Scientist: The target is a limonene-1,2-epoxide hydrolase domain-containing protein from Sphingomonadaceae: MGEREESIALKFIGYFRDSWPEDLDAPLQLVSEDCYYQSIVPTTDRICGKAAIKAKWERIKAEYGDQRHDMRGVASSDTLVFTERTDWSHTNGKWVSIPLVAVFEIGPEGKIVAWREYLDGGNVARQIGMDVNDLEQSLRSGAA

The starting design is a 71-residue minibinder: MRGMTREEVLEFAKKNGVSPFPFEGRDYVDVVVLSLKTDFRVKFRHYYEDPPEDFVRQLAEAVEKVVESQR

In silico complex, binder last:
């Protein structure tokens, strides 16, 4: 029964994988107008609304051009979908690996109404040779 | 899709709105092949001890099923 909700989350990831950064609207077609995004590490304020999420993506897309998602698993509980994966992003001339768990909430219209990511910002900072406090400041400012 | 390489199968899938998602296990990979256009999807498992050409065959068959479901 959770297969439909899992498929919606996977479709979002698939559109993202296939159309980033050239077509930001493709993955957003699966996102509700009032969806929020939140990074838990570092813990950030929610970015609320499809328009606000798109605006953030416009700001960062030049820096995060190439993307790869190595999936470990997907599971669901009612309308929540959990994906464990390693995301790879090309940053500062090298590939950075970011193990994470993403949680998606699927609304009654079959769209994503919430999207939260749990990751280790210190791991990212070490890979790119950045002070972890500087990286966290950058993420809190809504850059990533 | 007979005789296609893995890369050719993946490109065909992309052009037709079909997206494979591999999930690595200890001795196998599970691949969910889903339609980006409909609610249809299929799943197959490939054991690493099996010949790698079987993986390409399984992938092509799954992609064909999903493409057909979109008609």
């Amino acid at each position: 029964m959770g297969e439909r909700e899992e498929s919606i989350a996977l479709k979002f990831i698939g559109y993202f994988r296939d159309s980033w950064p050239e077509d930001l609207d493709a993955p957003l077609q699966l996102v509700s107008e009032d969806c929020y995004y939140q990074s838990i590490v570092p813990t950030t304020d929610r970015i609320c609304g499809k328009a606000a999420i798109k605006a953030k993506w416009e700001r960062i897309k030049a820096e995060y051009g190439d993307q790869r998602h190595d999936m470990r698993g997907v599971a669901s509980s009612d309308t929540l979908v959990f994906t464990e994966r390693t995301d790879w992003s090309h940053t500062n001339g090298k590939w950075v690996s970011i193990p994470l768990v993403a949680v998606f909430e699927i609304g009654p219209e079959g769209k994503i109404v919430a999207w939260r990511e749990y990751l280790d910002g210190g791991n990212v900072a070490r890979q790119i040779g950045m002070d972890v406090n500087d990286l966290e400041q950058s993420l809190r400012s809504g850059a990533a | 899709m007979r005789g296609m390489t893995r890369e050719e199968v993946l490109e065909f899938a992309k052009k037709n709105g079909v997206s494979p998602f591999p999930f690595e296990g200890r001795d196998y990979v599970d691949v969910v092949v889903l339609s980006l256009k409909t609610d249809f999807r299929v799943k197959f498992r490939h054991y690493y001890e099996d010949p790698p050409e079987d993986f390409v065959r399984q992938l092509a068959e799954a992609v064909e099923k999903v493409v057909e479901s979109q008609r």

How does it sit?

Colleague: All structures and outcomes here come from prediction, with no assay behind them. The binder covers a target helix and a neighbouring strand. From its own first strand, Phe21 rests against target Leu10, Ile13, Gly14 and Arg17, while Phe23 meets Leu10 and the stretch from Met71 to Val74. Binder Ser19 and Pro20 hydrogen-bond to Arg17, and binder Leu34, Leu36, Thr38, Asp39 and Arg41 continue along the helix.

Scientist: The starting design is our reference, and the first trial is Asp39Gln. What happens?

Colleague: It is expected to reduce affinity sharply. Asp39, in a binder loop, forms a salt bridge with target Lys11. Neutral glutamine cannot pair charges, which may be the cause, but the variant cannot be placed reliably enough to tell.

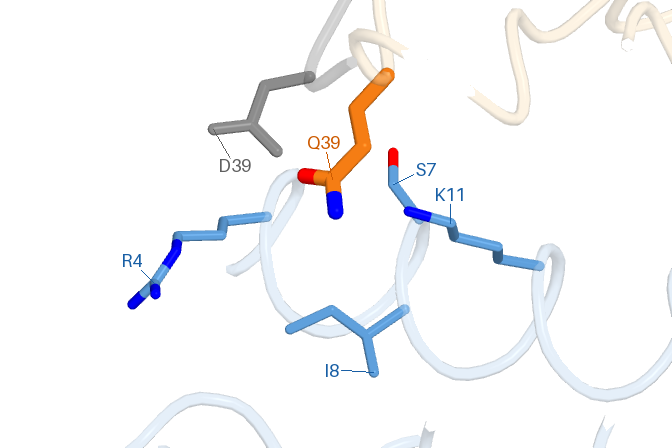
Asp39Gln beside target Arg4, Ser7, Ile8 and Lys11, with the old side chain gray, the new one orange and the target blue. In every panel, a dashed line is a polar contact in that particular model; only those that persist from model to model count as bonds in the text.

Scientist: What about Phe23Met?

Colleague: This substitution is expected to enhance affinity, and it becomes the reference. Methionine gives up the ring's contact with target Leu10 but still lies along Met71 to Val74, and binder Phe21 now reaches Met71 too. A flexible nonpolar chain may let the two neighbours settle better.

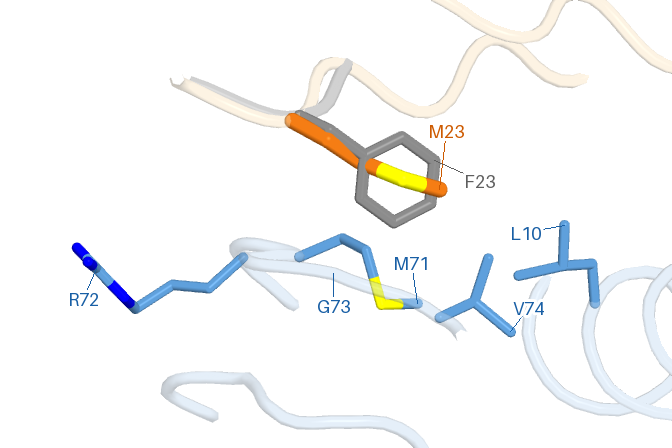
Phe23Met with target Leu10 and Met71 to Val74.

Scientist: And Ser35Arg, in the binder's second strand?

Colleague: Expect reduced affinity, so serine stays. Either residue only grazes target Lys11, but binder Phe21 trades Ile13 and Met71 for Gly14, and binder Lys14 leaves target Asp18. The long, charged side chain may shift the binder's seating.

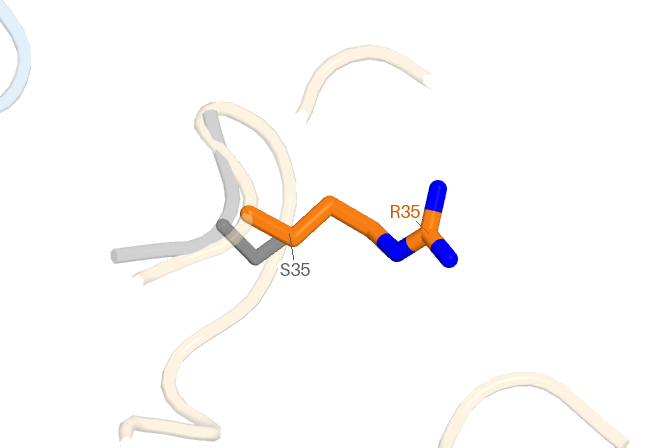
A close view of Ser35Arg.

Scientist: How does Lys14Tyr fare in the binder's first helix?

Colleague: The prediction is reduced affinity, and we keep lysine. Both residues lean on target Asp18, and binder Arg41 even gains a hydrogen bond to the target Glu3 backbone. Perhaps removing a positive charge near the aspartate outweighs that.

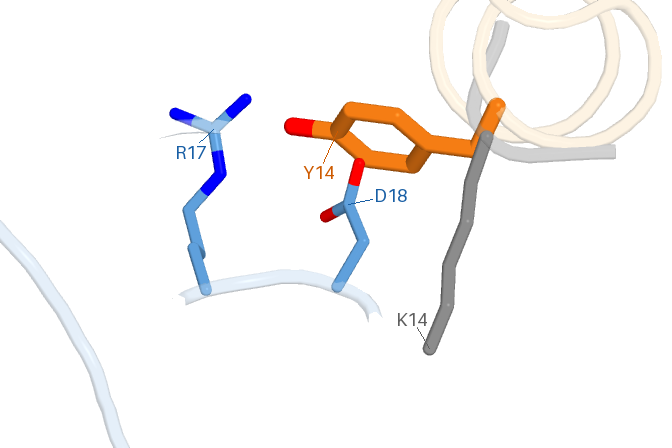
Lys14Tyr near target Arg17 and Asp18.

Scientist: What does Pro20Lys do?

Colleague: A large drop in affinity is expected, leaving the reference unchanged. Pro20 hydrogen-bonds through its backbone to target Arg17. The variant has no trustworthy pose, so I can only suggest that a long, positive side chain is unwelcome beside that arginine.

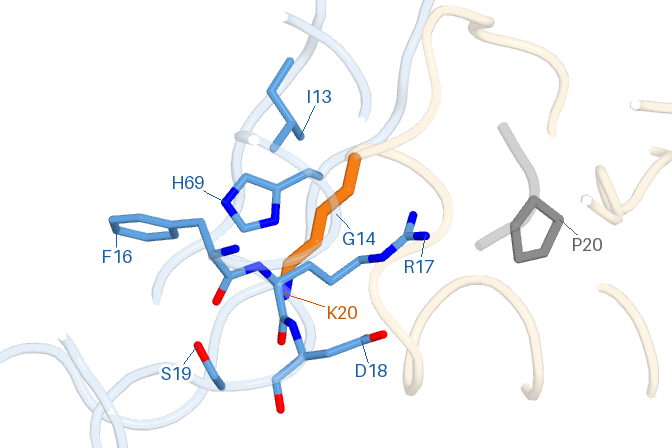
Pro20Lys laid onto the reference pose, with target residues including Phe16, Arg17, Asp18 and His69.

Scientist: And Leu34Ile, in the second strand?

Colleague: Affinity is expected to stay about the same, so leucine remains. Both isomers sit against target Leu10 and Lys11, which suggests this nonpolar contact tolerates either branching pattern.

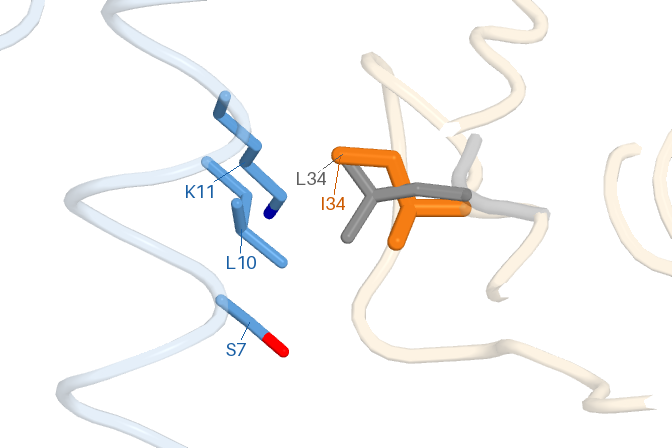
Leu34Ile with target Ser7, Leu10 and Lys11.

Scientist: What comes of Phe21Trp?

Colleague: Enhanced affinity is predicted, making this the new reference. Tryptophan keeps phenylalanine's contacts with target Leu10, Ile13, Arg17 and Met71, adds Gly14 and His69, and hydrogen-bonds to the Leu10 backbone. The larger ring probably fills the space between helix and strand better, and it has an NH to donate. Binder Arg41 also picks up its bond to the Glu3 backbone.

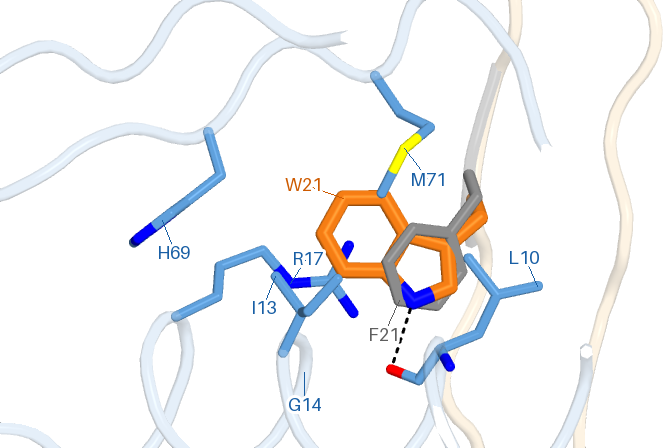
Phe21Trp among target Leu10, Ile13, Gly14, Arg17, His69 and Met71.

Scientist: Back at binder position 23, what about Met23Gln?

Colleague: That is expected to reduce affinity greatly, and methionine stays. In the current reference it touches target Leu10, Met71, Gly73 and Val74, whereas glutamine retains only Val74. The hydrogen bonds from binder Pro20 and Trp21 disappear too. The two side chains are similar in length, so the likely problem is a polar amide on a greasy patch.

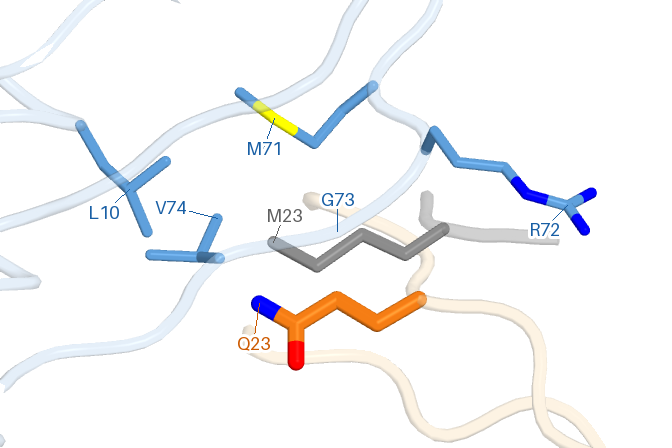
Met23Gln with target Leu10 and Met71 to Val74.

Scientist: And next door, Glu24Asp?

Colleague: No real change in affinity is expected, and it is not carried forward. Either acid merely brushes target Met71 and Arg72, so length seems to matter little. Binder Arg41 gains a salt bridge with target Glu3, without evident benefit.

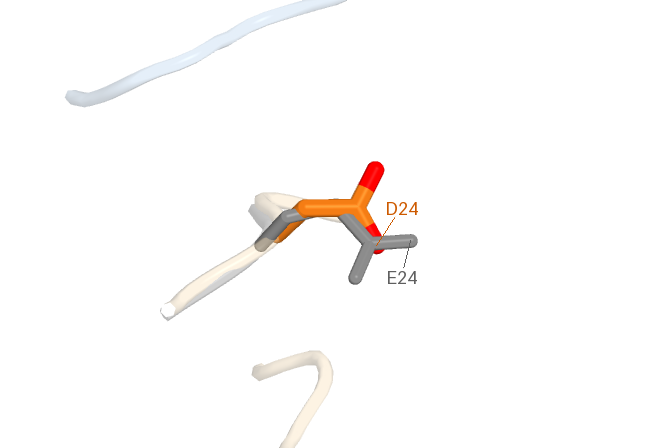
A close view of Glu24Asp.

Scientist: How does the binder take Ser19Tyr?

Colleague: Predicted affinity falls steeply, so we keep serine. Tyrosine touches target Gly14 and Asp18 and hydrogen-bonds to both, while binder Arg41 gains a salt bridge with target Glu6. However, serine's bond to Arg17 is gone, as is binder Lys14's contact with Asp18. The new contacts apparently cannot replace what the small hydroxyl side chain provides.

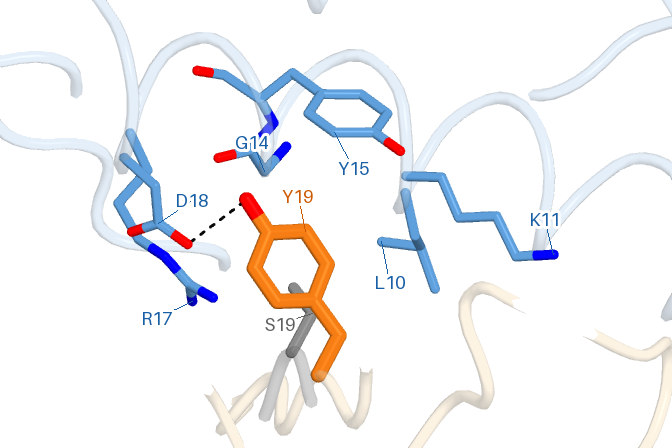
Ser19Tyr beside target residues including Gly14, Tyr15, Arg17 and Asp18.

Scientist: What about Arg41Tyr, in the binder's third strand?

Colleague: It is expected to reduce affinity and is set aside. Arginine hydrogen-bonds to target Ser7 and the Glu3 backbone, while tyrosine bonds only to Glu3. Arginine's several donors and positive charge plausibly suit this acidic end of the helix better.

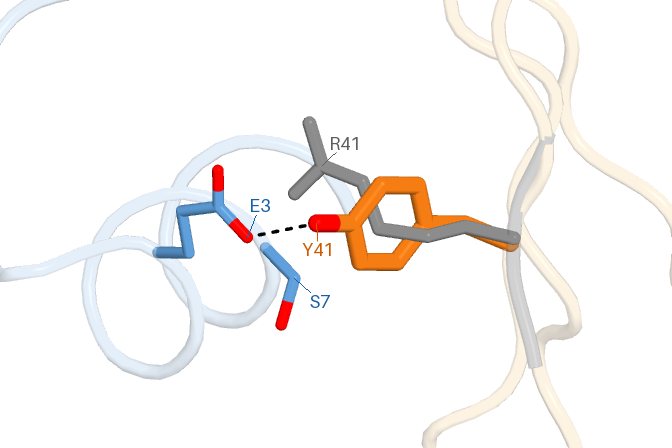
Arg41Tyr with target Glu3 and Ser7.

Scientist: And Trp21Ile?

Colleague: The predictions show a heavy reduction in affinity, and tryptophan stays. Isoleucine touches only target Leu10, losing the hydrogen bond and the rest of the ring's contacts. Binder Glu24 gains a backbone bond with target Met71, and binder Arg41 swaps its Glu3 backbone bond for a salt bridge, but these do not compensate. Being nonpolar seems insufficient here without a ring's reach.

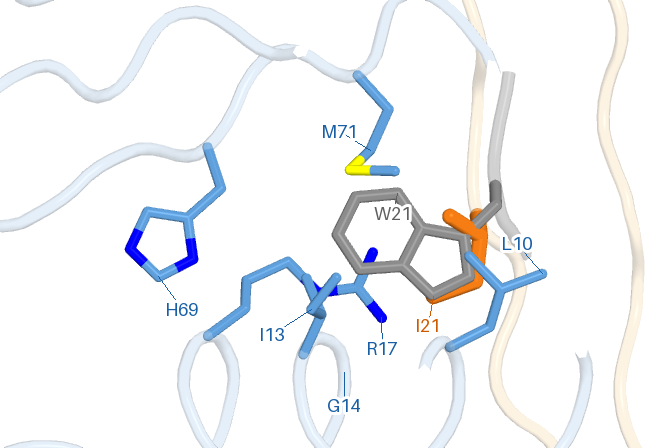
Trp21Ile among target Leu10, Ile13, Gly14, Arg17, His69 and Met71.

Scientist: What happens with Pro20Ala?

Colleague: Affinity is expected to hold roughly level, and proline remains. Alanine preserves the backbone hydrogen bond to target Arg17. The proline ring therefore looks dispensable, and lysine's earlier trouble more likely reflects its size or charge.

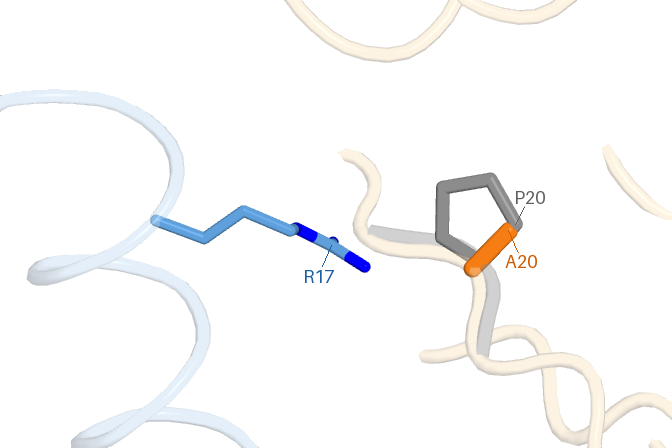
Pro20Ala beside target Arg17.

Scientist: And Lys14Arg?

Colleague: This should leave predicted affinity about where it is, so the reference keeps lysine. Arginine loses steady contact with target Asp18 at no clear cost. Since tyrosine keeps that contact yet fares worse, a nearby positive charge may matter more than touching.

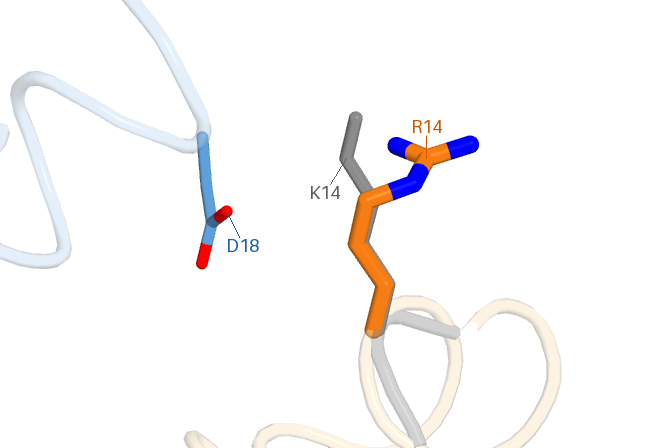
Lys14Arg near target Asp18.

Scientist: What does Leu10Val do in the binder's first helix?

Colleague: It is expected to enhance affinity, and the reference now includes it. Neither residue has a lasting contact with the target, but binder Lys14 gains a salt bridge with target Asp18. The smaller side chain may let its helix settle differently, though that is an inference.

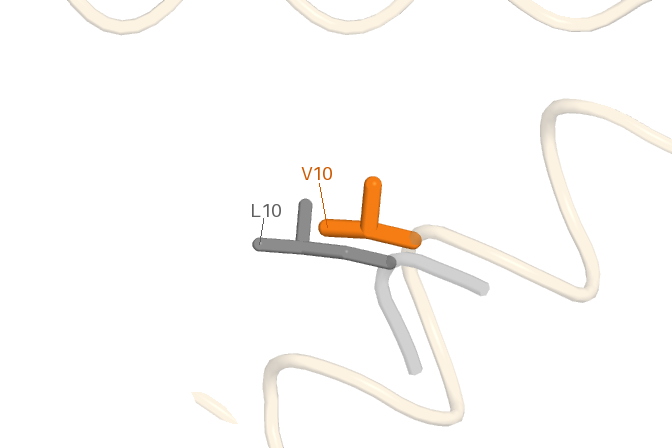
A close view of the binder's Leu10Val.

Scientist: And Val32Ile, in the second strand?

Colleague: Essentially unchanged affinity is predicted, so valine stays. Isoleucine reaches target Leu10, which valine does not steadily touch, but the added contact brings no evident gain.

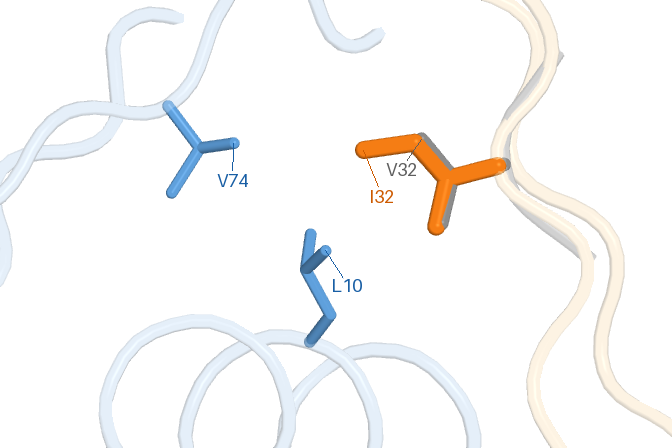
Val32Ile with target Leu10 and Val74.

Scientist: Which design comes out best overall?

Colleague: The one combining Phe23Met, Phe21Trp and Leu10Val. Its interface is confidently modelled, and its affinity is expected to be greatly enhanced over the start.

Its sequence is: MRGMTREEVVEFAKKNGVSPWPMEGRDYVDVVVLSLKTDFRVKFRHYYEDPPEDFVRQLAEAVEKVVESQR

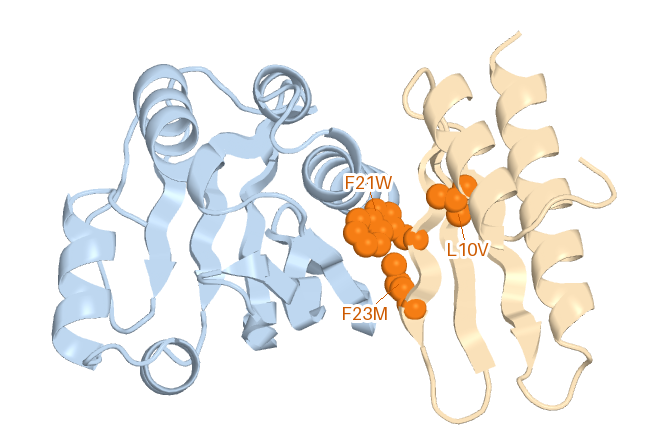
The final complex, with the target pale blue, the binder pale orange and the side chains that differ from the start as orange spheres.

Scientist: So what does this target want from a binder?

Colleague: The predictions favor nonpolar side chains between its helix and strand. Binder position 21 does best with tryptophan, which spans from target Leu10 to His69 and donates a hydrogen bond. Position 23 prefers methionine against Met71, Gly73 and Val74. Leucine or isoleucine serves at 34, and Leu36 lies against target Lys11 and Tyr15.

Around that core, they favor serine at 19 and proline or alanine at 20, both facing target Arg17. Position 14 suits a positive residue near Asp18, and 41 suits arginine beside Glu3 and Ser7. Aspartate is worth keeping at 39, although its starting salt bridge is not among the final contacts. Valine at binder position 10 appears to help indirectly.

They argue against isoleucine at 21, a polar amide at 23, lysine at 20, arginine at 35, glutamine at 39 and tyrosine at 14, 19 or 41. Extra contacts alone are a poor guide, especially when they displace the bond to Arg17.